The binder covers a patch of its target, an ABM domain-containing protein, where helices lie beside strands and a connecting loop. The binder is a small helical protein of 86 residues. Every structure and every effect on binding described here is computed, with nothing measured.

Target sequence: MIGVVATLKVQPAKAAEFEKVFLDLAAKVKANEPGCLVYQLTRSKTEEGVYKVLELYASMDALKHHGGTDYFKAAGAAMGPTMAGAPVIEYLDAVE

Starting binder sequence: MDVEELKKVFVKKEGGDNPFFRGLARSYFDKFVEAVEEKDAKEAREALSLMKEMFGGGFIDLVPLDEDGTAEEHWEAFVKKVEENQ

Computed backbone of the complex, before any changes:
């Protein structure tokens, strides 16, 4: 299994717009990607506009599939204007 | 091309207007560079594969297309050098 932690920095004034776009994406991921086991948006309790996306994939192929979907690309296009800084991605091996 | 030239080429090509995709591409590119520097062929191949799937072989133009090969072919050459030196 492959873990991902994505740190997203969002303009605070556009946080509601960002959350709406992301939650729509998350619903499509859960409906269409059985290889995506966890796909959860979380807010930082201490940093305004900072989000962590907590993700778990059954395999590297499942992660690659996710990145190639048309709705992921559409969501990324819609989220671009809401960003305050560059995303940071960590990918992790699951301890089994 | 060596790793330091690779870093310069990627920075030059960061001029896209979508900060989300640019930051995502930068994160996976940095992982690729780190893996190459550490001579970790497995991690370098994984990072390359993610960049290719998410952005296709041409989204990061690390080498001008009027040179031999595609950006993807140049990235593969870096991985092969790491594999040969393990």
């Amino acid at each position: 299994m492959i873990g991902v932690v994505a740190t997203l920095k969002v303009q605070p004034a556009k946080a509601a717009e960002f959350e709406k776009v992301f939650l729509d994406l998350a619903a499509k991921v859960k409906a269409n990607e059985p290889g995506c086991l966890v796909y959860q948006l979380t807010r930082s309790k201490t940093e305004e506009g900072v989000y962590k996306v907590l993700e778990l994939y059954a395999s590297m192929d499942a992660l690659k599939h996710h990145g190639g979907t048309d709705y992921f690309k559409a969501a990324g296009a819609a989220m671009g204007p809401t960003m305050a800084g560059a995303p940071v991605i960590e990918y992790l091996d699951a301890v089994e | 091309m060596d790793v330091e030239e690779l870093k310069k080429v990627f920075v030059k090509k960061e001029g896209g207007d979508n900060p989300f995709f640019r930051g995502l591409a930068r994160s996976y590119f940095d992982k690729f560079v780190e893996a190459v520097e550490e001579k970790d062929a497995k991690e370098a191949r994984e990072a390359l594969s993610l960049m290719k799937e998410m952005f296709g072989g041409g989204f990061i133009d690390l080498v001008p297309l009027d040179e031999d090969g595609t950006a993807e072919e140049h990235w593969e050459a870096f991985v092969k050098k790491v594999e040969e030196n393990q």

Each step alters the best design so far, and a swap is carried forward only if it improves predicted binding.

## Position 18

The binder's Asn18 sits in a loop and hydrogen-bonds to the backbone of the target's Gly76. True or false: aspartate in place of Asn18 would cost some binding?

True, predicted binding drops, and the variant cannot be placed reliably on the target. Aspartate has a similar shape but is charged and lacks the amide that donates hydrogen bonds, which may explain the loss.

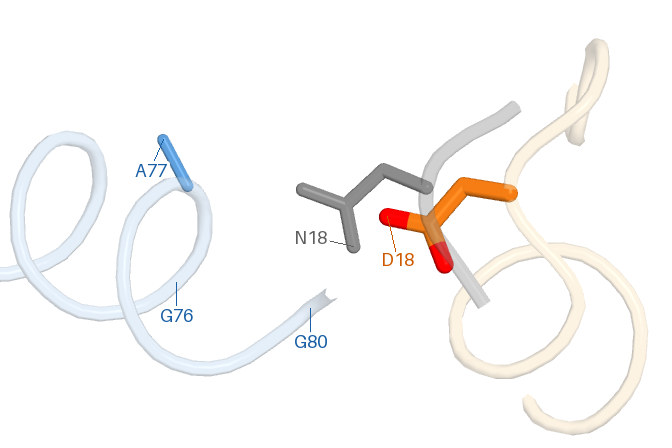
Aspartate (orange) in place of Asn18 (gray), overlaid on the earlier pose, with the target's Gly76, Ala77 and Gly80 in blue. Here and below, any dashes link polar atoms that lie close in one sampled model; only those that persist from model to model count as bonds in the text.

## Position 21

Phe21, in the binder's second helix, rests against the target's Lys73, Gly76 and Ala77. Does the variant with leucine in place of Phe21 hold on more tightly?

Seemingly not; its modelled grip loosens, and its position on the target becomes uncertain. Leucine is also hydrophobic, but it probably covers this stretch of target helix less well than a broad, flat ring.

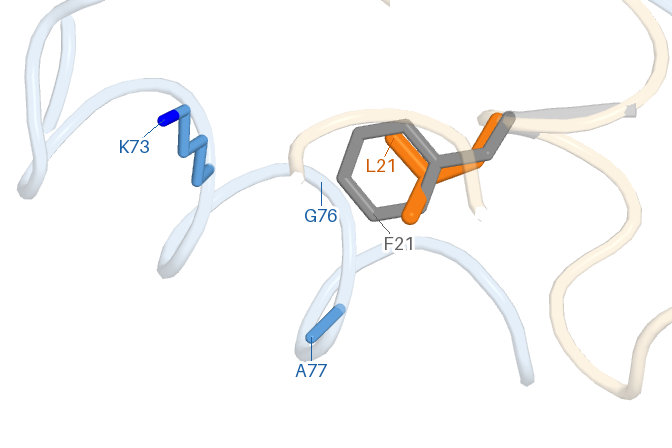
Leucine in place of Phe21, beside the target's Lys73, Gly76 and Ala77.

## Position 20

The binder's neighbouring Phe20 nestles among the target's Leu8, Phe72, Gly76, Met79, Met83 and Pro87. Is it true that tryptophan in place of Phe20 would leave binding unaffected?

Yes, computed binding is essentially unaffected. Tryptophan touches the same residues, suggesting that this greasy hollow accepts a larger aromatic ring without rewarding it. Phenylalanine stays.

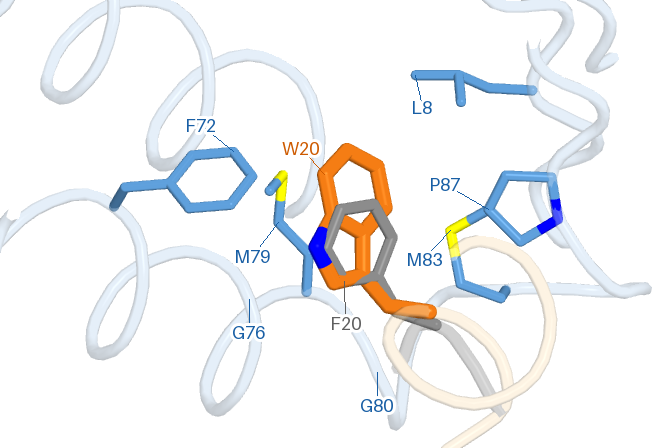
Tryptophan in place of Phe20, among the target's Leu8, Phe72, Met79, Met83 and Pro87.

## Position 24

Leu24, in the binder's second helix, lies against the target's Phe72 and Ile89. If the bar is the best design so far, does histidine in place of Leu24 clear it?

Yes, it is predicted to surpass it by a wide margin, and His24 is carried forward. Histidine touches the same residues, while contacts shift around it. The binder's Ser27 trades a hydrogen bond to the backbone of the target's Ile89 for one to Tyr91, and the backbone of the binder's Glu53 gains one to the target's Lys73. The binder's Phe20 loses touch with the target's Met83 and Pro87. A flat, more polar ring may let the binder seat itself better, though the contacts do not readily explain so large a gain.

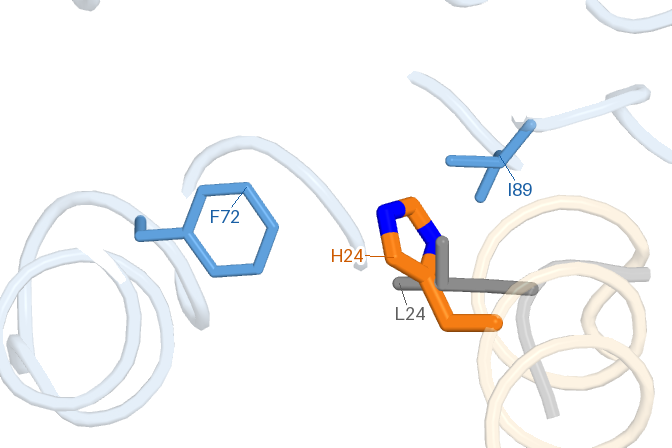
Histidine in place of Leu24, with the target's Phe72 and Ile89.

## Position 50

Leu50, in the binder's third helix, now meets the target's Met60, Leu63 and Lys64. With tryptophan in place of Leu50, is binding tightened or loosened?

Loosened, by the look of the prediction. Tryptophan keeps those partners and reaches the target's Tyr91, but the binder's Tyr28 loses its own contact there. Among other shifts, the binder's Glu46 comes near the target's Asp61, another negative charge. The bulky ring probably nudges its neighbours out of place.

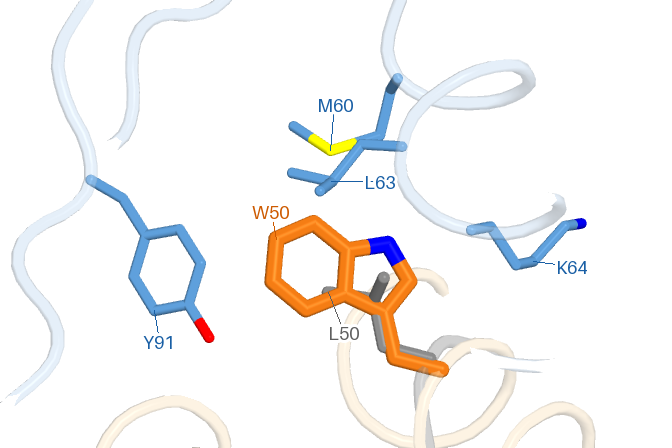
Tryptophan in place of Leu50, with the target's Met60, Leu63, Lys64 and Tyr91.

## Positions 18 and 28

The binder's Asn18 bonds to the target's Gly76 backbone, while its Tyr28, in the second helix, leans on the target's Tyr91. True or false: leucine in place of Asn18, together with arginine in place of Tyr28, would cost some binding?

True, much of the predicted binding is lost, and no dependable arrangement of the complex emerges. Leucine cannot make asparagine's hydrogen bond, a plausible cause, but the effects of the two swaps cannot be separated.

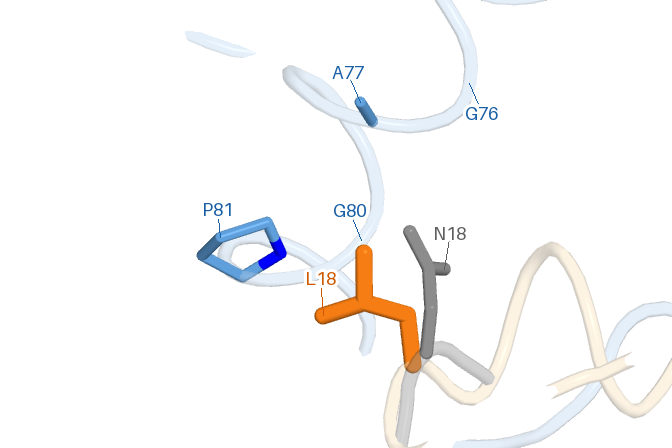
Leucine in place of Asn18, overlaid on the earlier pose near the target's Gly76, Ala77, Gly80 and Pro81.

## Positions 23 and 50

Gly23, in the binder's second helix, only grazes the target's Ala86, Pro87 and Ile89, while the binder's Leu50 meets the target's Met60, Leu63 and Lys64. Does a variant with lysine in place of Gly23 and phenylalanine in place of Leu50 hold on more tightly?

Seemingly not; its computed grip loosens greatly, leaving its contacts unknown. Both swaps add bulk, so crowding at either site could be responsible.

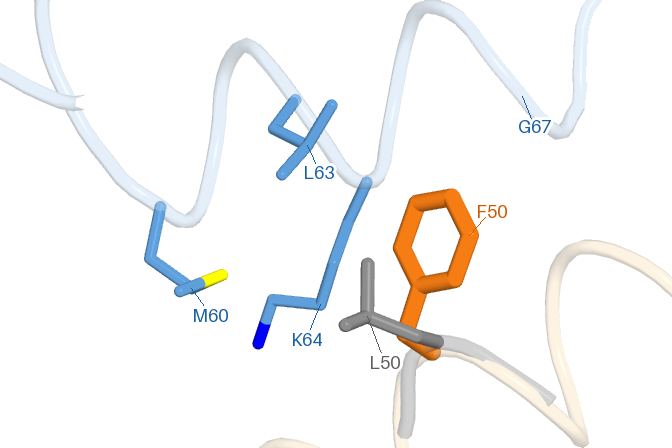
Phenylalanine in place of Leu50, overlaid on the earlier pose near the target's Met60, Leu63, Lys64 and Gly67.

## Position 54

Met54, in the binder's third helix, touches the target's Gly67 and Phe72, and its backbone hydrogen-bonds to Lys73. Is it true that valine in place of Met54 would leave binding unaffected?

No, binding is expected to drop steeply. Of those partners, valine keeps only Gly67. The binder's Ser27 also loses its bond to the target's Tyr91, and the binder's Leu50 parts from the target's Leu63. Short, branched valine probably cannot span the gap that flexible methionine fills.

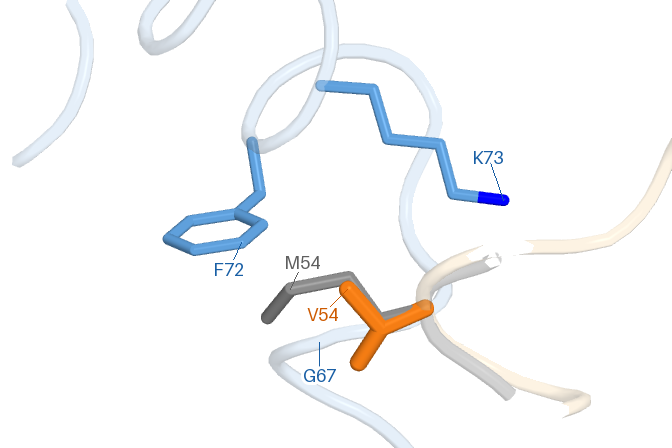
Valine in place of Met54, with the target's Gly67, Phe72 and Lys73.

## Position 50 again

The binder's Leu50 sits against the target's Met60, Leu63 and Lys64. Suppose a binder must at least match the best design so far: does glutamine in place of Leu50 clear that bar?

No, it falls far short in the prediction, with no trustworthy fit to the target. Glutamine is close to leucine in size, so the likely trouble is a polar amide on a surface made largely of hydrophobic groups.

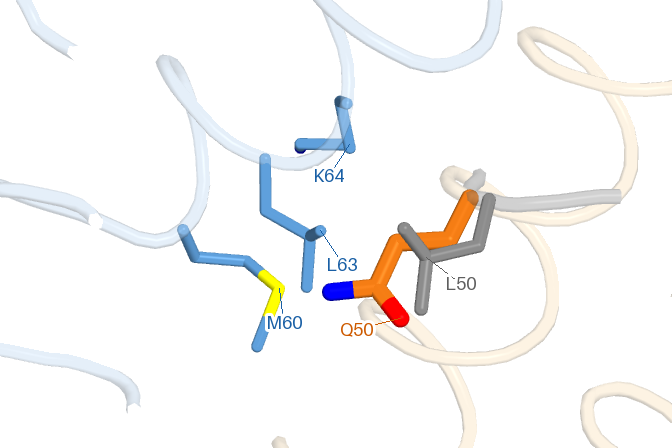
Glutamine in place of Leu50, overlaid on the earlier pose near the target's Met60, Leu63 and Lys64.

## Positions 18 and 21

The binder's Asn18 and Phe21 share one target helix, the first bonding to Gly76 and the second covering Lys73, Gly76 and Ala77. With tyrosine in place of Asn18 and serine in place of Phe21, is binding tightened or loosened?

Greatly loosened, as modelled, and it is unclear where the binder sits. Losing both the small amide and the covering ring probably undermines the hold on this helix, though each swap's share is unknown.

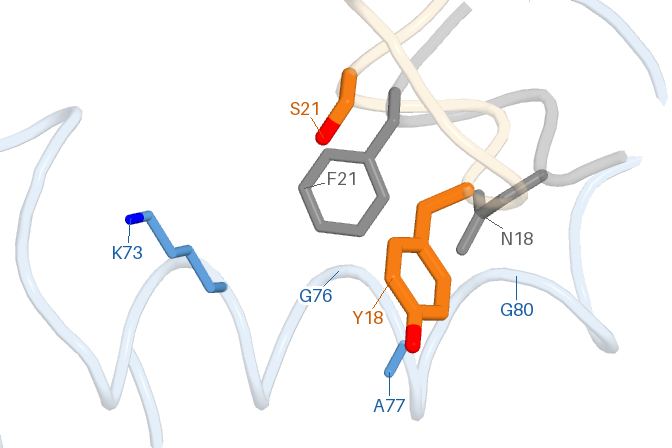
Tyrosine in place of Asn18 and serine in place of Phe21, with the target's Lys73, Gly76, Ala77 and Gly80.

## Position 28

The binder's Tyr28 rests against the target's Tyr91, on a strand. True or false: lysine in place of Tyr28 would cost some binding?

False; the design gains predicted binding, and Lys28 is carried forward alongside His24. Lysine hydrogen-bonds to Tyr91, while the binder's Ser27 switches its bond from that residue back to the target's Ile89 backbone. The binder's Leu50 now touches Tyr91 too. Against this, the binder's Phe21 leaves the target's Ala77, and its Ser49 loses a hydrogen bond to the target's Lys64. Lysine's long reach and terminal amine seem to suit Tyr91 better than a second ring does.

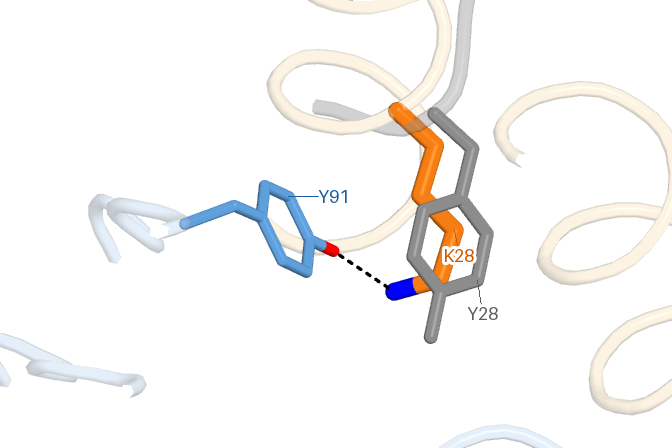
Lysine in place of Tyr28, with the target's Tyr91.

## Position 28 again

The binder's Lys28 now hydrogen-bonds to the target's Tyr91. Does the variant with glutamine in place of Lys28 hold on more tightly?

Seemingly not; its predicted grip loosens. Glutamine only brushes Tyr91, and the restored bond between the binder's Ser49 and the target's Lys64 does not make up the difference. Glutamine can form hydrogen bonds, but it is probably too short for this one.

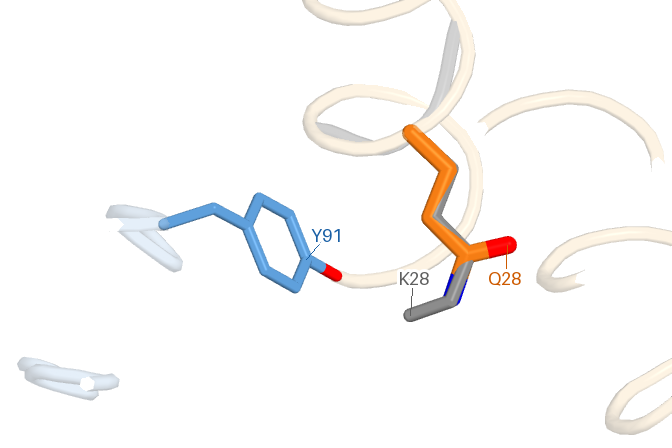
Glutamine in place of Lys28, with the target's Tyr91.

## Position 19

Pro19, at the start of the binder's second helix, tucks against the target's Gly80 and Met83. Is it true that methionine in place of Pro19 would leave binding unaffected?

No, computed binding drops sharply, and the variant's contacts cannot be assigned. Proline's compact, rigid ring may both set up the helix and fit the target closely, roles that a long, flexible side chain would fill poorly.

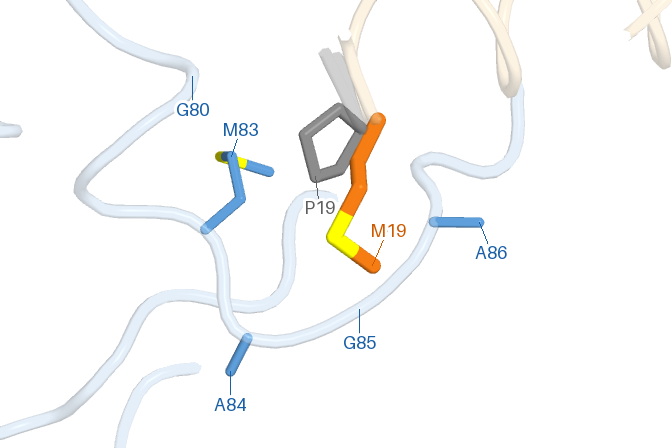
Methionine in place of Pro19, with the target's Gly80, Met83, Ala84, Gly85 and Ala86.

## Position 20 again

The binder's Phe20 now presses on the target's Phe72, Gly76 and Met79. With the best design so far as the bar, does aspartate in place of Phe20 clear it?

No, it is predicted to fall far short, and no convincing complex is found. The swap removes a large ring and offers a charge to a hydrophobic hollow, where shedding water is likely to be costly.

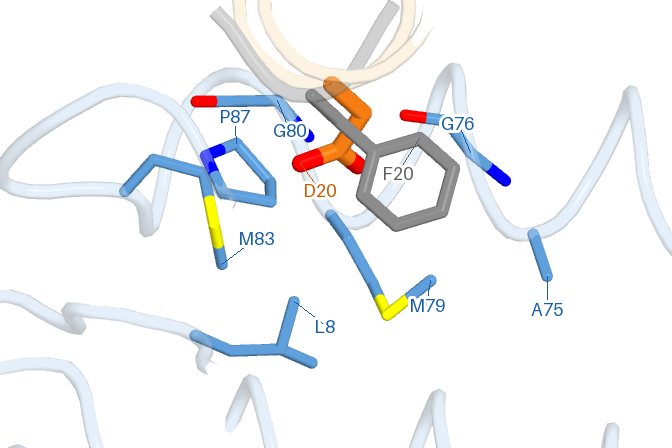
Aspartate in place of Phe20, overlaid on the earlier pose near the target's Leu8, Gly76, Met79 and Met83.

## Position 23

The binder's Gly23 makes only glancing contact with the target's Ala86, Pro87 and Ile89. With tyrosine in place of Gly23, is binding tightened or loosened?

Loosened a great deal, going by the prediction, which leaves the binder's placement in doubt. Light contact need not mean spare room: the helix probably passes too close to the target to admit a ring.

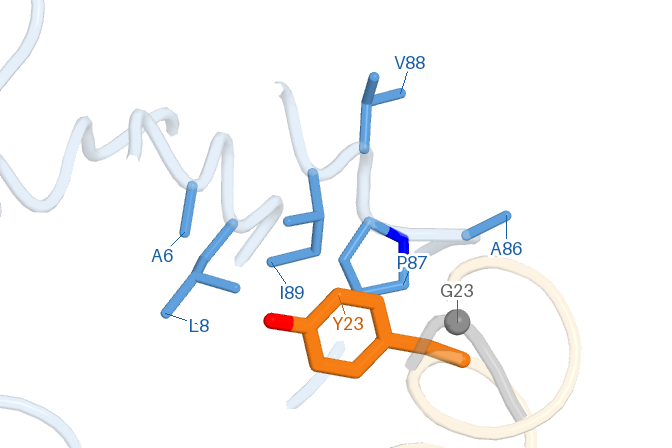
Tyrosine in place of Gly23, with the target's Leu8, Ala86, Pro87, Val88 and Ile89.

## Position 23 again

The binder's Gly23 still skims the target's Ala86, Pro87 and Ile89. True or false: asparagine in place of Gly23 would cost some binding?

True, and the modelled loss is large, again without a settled position on the target. Asparagine is much smaller than tyrosine, which strengthens the inference that glycine suits this spot by having no side chain.

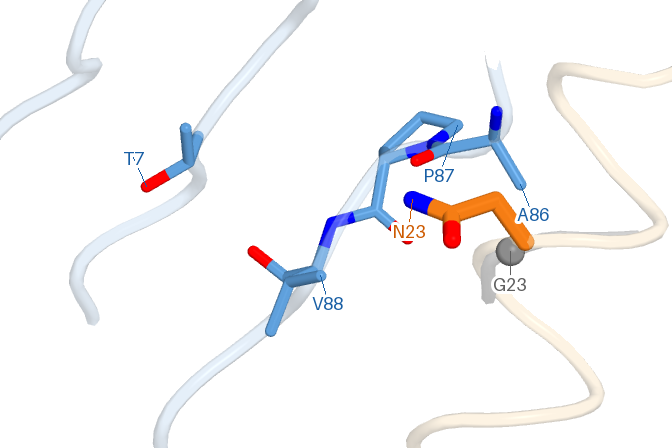
Asparagine in place of Gly23, overlaid on the earlier pose near the target's Thr7, Ala86, Pro87 and Val88.

## Back to position 20

The ring of the binder's Phe20 lies against the target's Phe72, Gly76 and Met79. Does the variant with threonine in place of Phe20 hold on more tightly?

Seemingly not; its expected grip is far looser, and its contacts are unresolved. Threonine is uncharged, so avoiding charge is not enough. Since tryptophan is tolerated, the hollow appears to need a large, mostly nonpolar side chain.

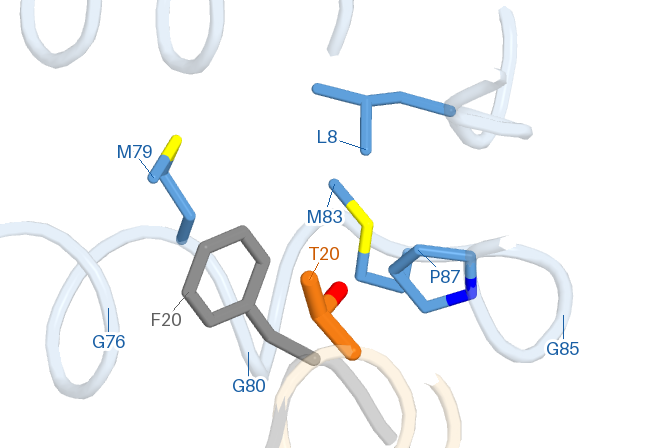
Threonine in place of Phe20, overlaid on the earlier pose near the target's Leu8, Gly76, Met79 and Met83.

## Positions 31 and 46

Lys31, in the binder's second helix, touches the target's Tyr91, and Glu46, in its third, touches the target's Met60. Is it true that phenylalanine in place of Lys31, with aspartate in place of Glu46, would leave binding unaffected?

No, predicted binding rises, and both swaps are kept. Phe31 lies against Tyr91, while Asp46 keeps the Met60 contact and adds a salt bridge to the target's Lys64. The gain comes even though the binder's Glu43 approaches the target's similarly charged Asp93. The aromatic contact, the salt bridge or both may be responsible, as neither swap is tried alone.

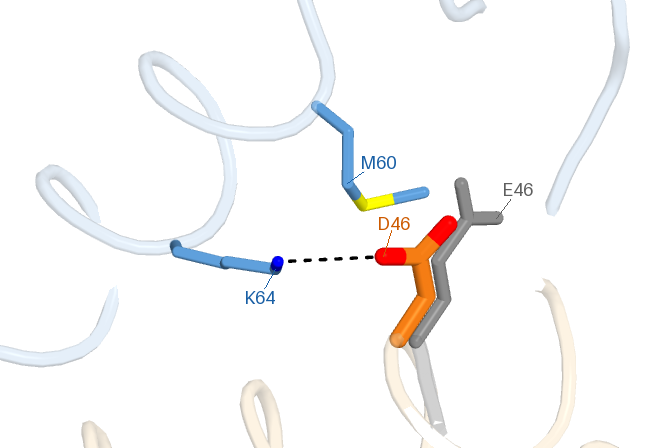
Aspartate in place of Glu46, with the target's Met60 and Lys64.

## What the target wants

The best design overall carries His24, Lys28, Phe31 and Asp46, and its predicted binding is far better than that of the starting design.

Its sequence: MDVEELKKVFVKKEGGDNPFFRGHARSKFDFFVEAVEEKDAKEARDALSLMKEMFGGGFIDLVPLDEDGTAEEHWEAFVKKVEENQ

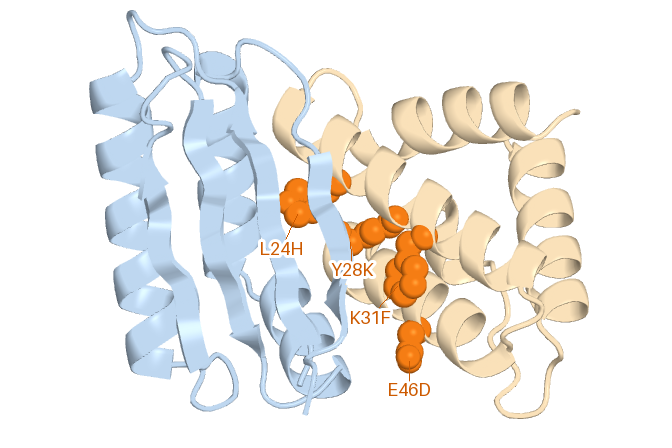
The whole final complex, with the target pale blue, the binder pale orange and the side chains that differ from the start as orange spheres.

The predictions favor a close fit around the start of the binder's second helix. That means asparagine at 18 to bond with the target's Gly76 backbone, proline at 19, a large aromatic ring at 20 against the target's Phe72 and Met79, phenylalanine at 21 and glycine at 23. Further along, they strongly prefer histidine to leucine at 24, and favor lysine at 28 to reach the target's Tyr91.

On the binder's third helix, they favor a medium-sized hydrophobic leucine at 50 and a long, flexible methionine at 54. Aspartate at 46, facing the target's Lys64, and phenylalanine at 31 on the second helix are supported only as a pair.

The predictions argue against small polar or charged residues at binder position 20, added bulk at 23, a polar or oversized residue at 50 and a short, branched one at 54. Even mild-looking swaps, such as aspartate at 18 or leucine at 21, are expected to cost binding.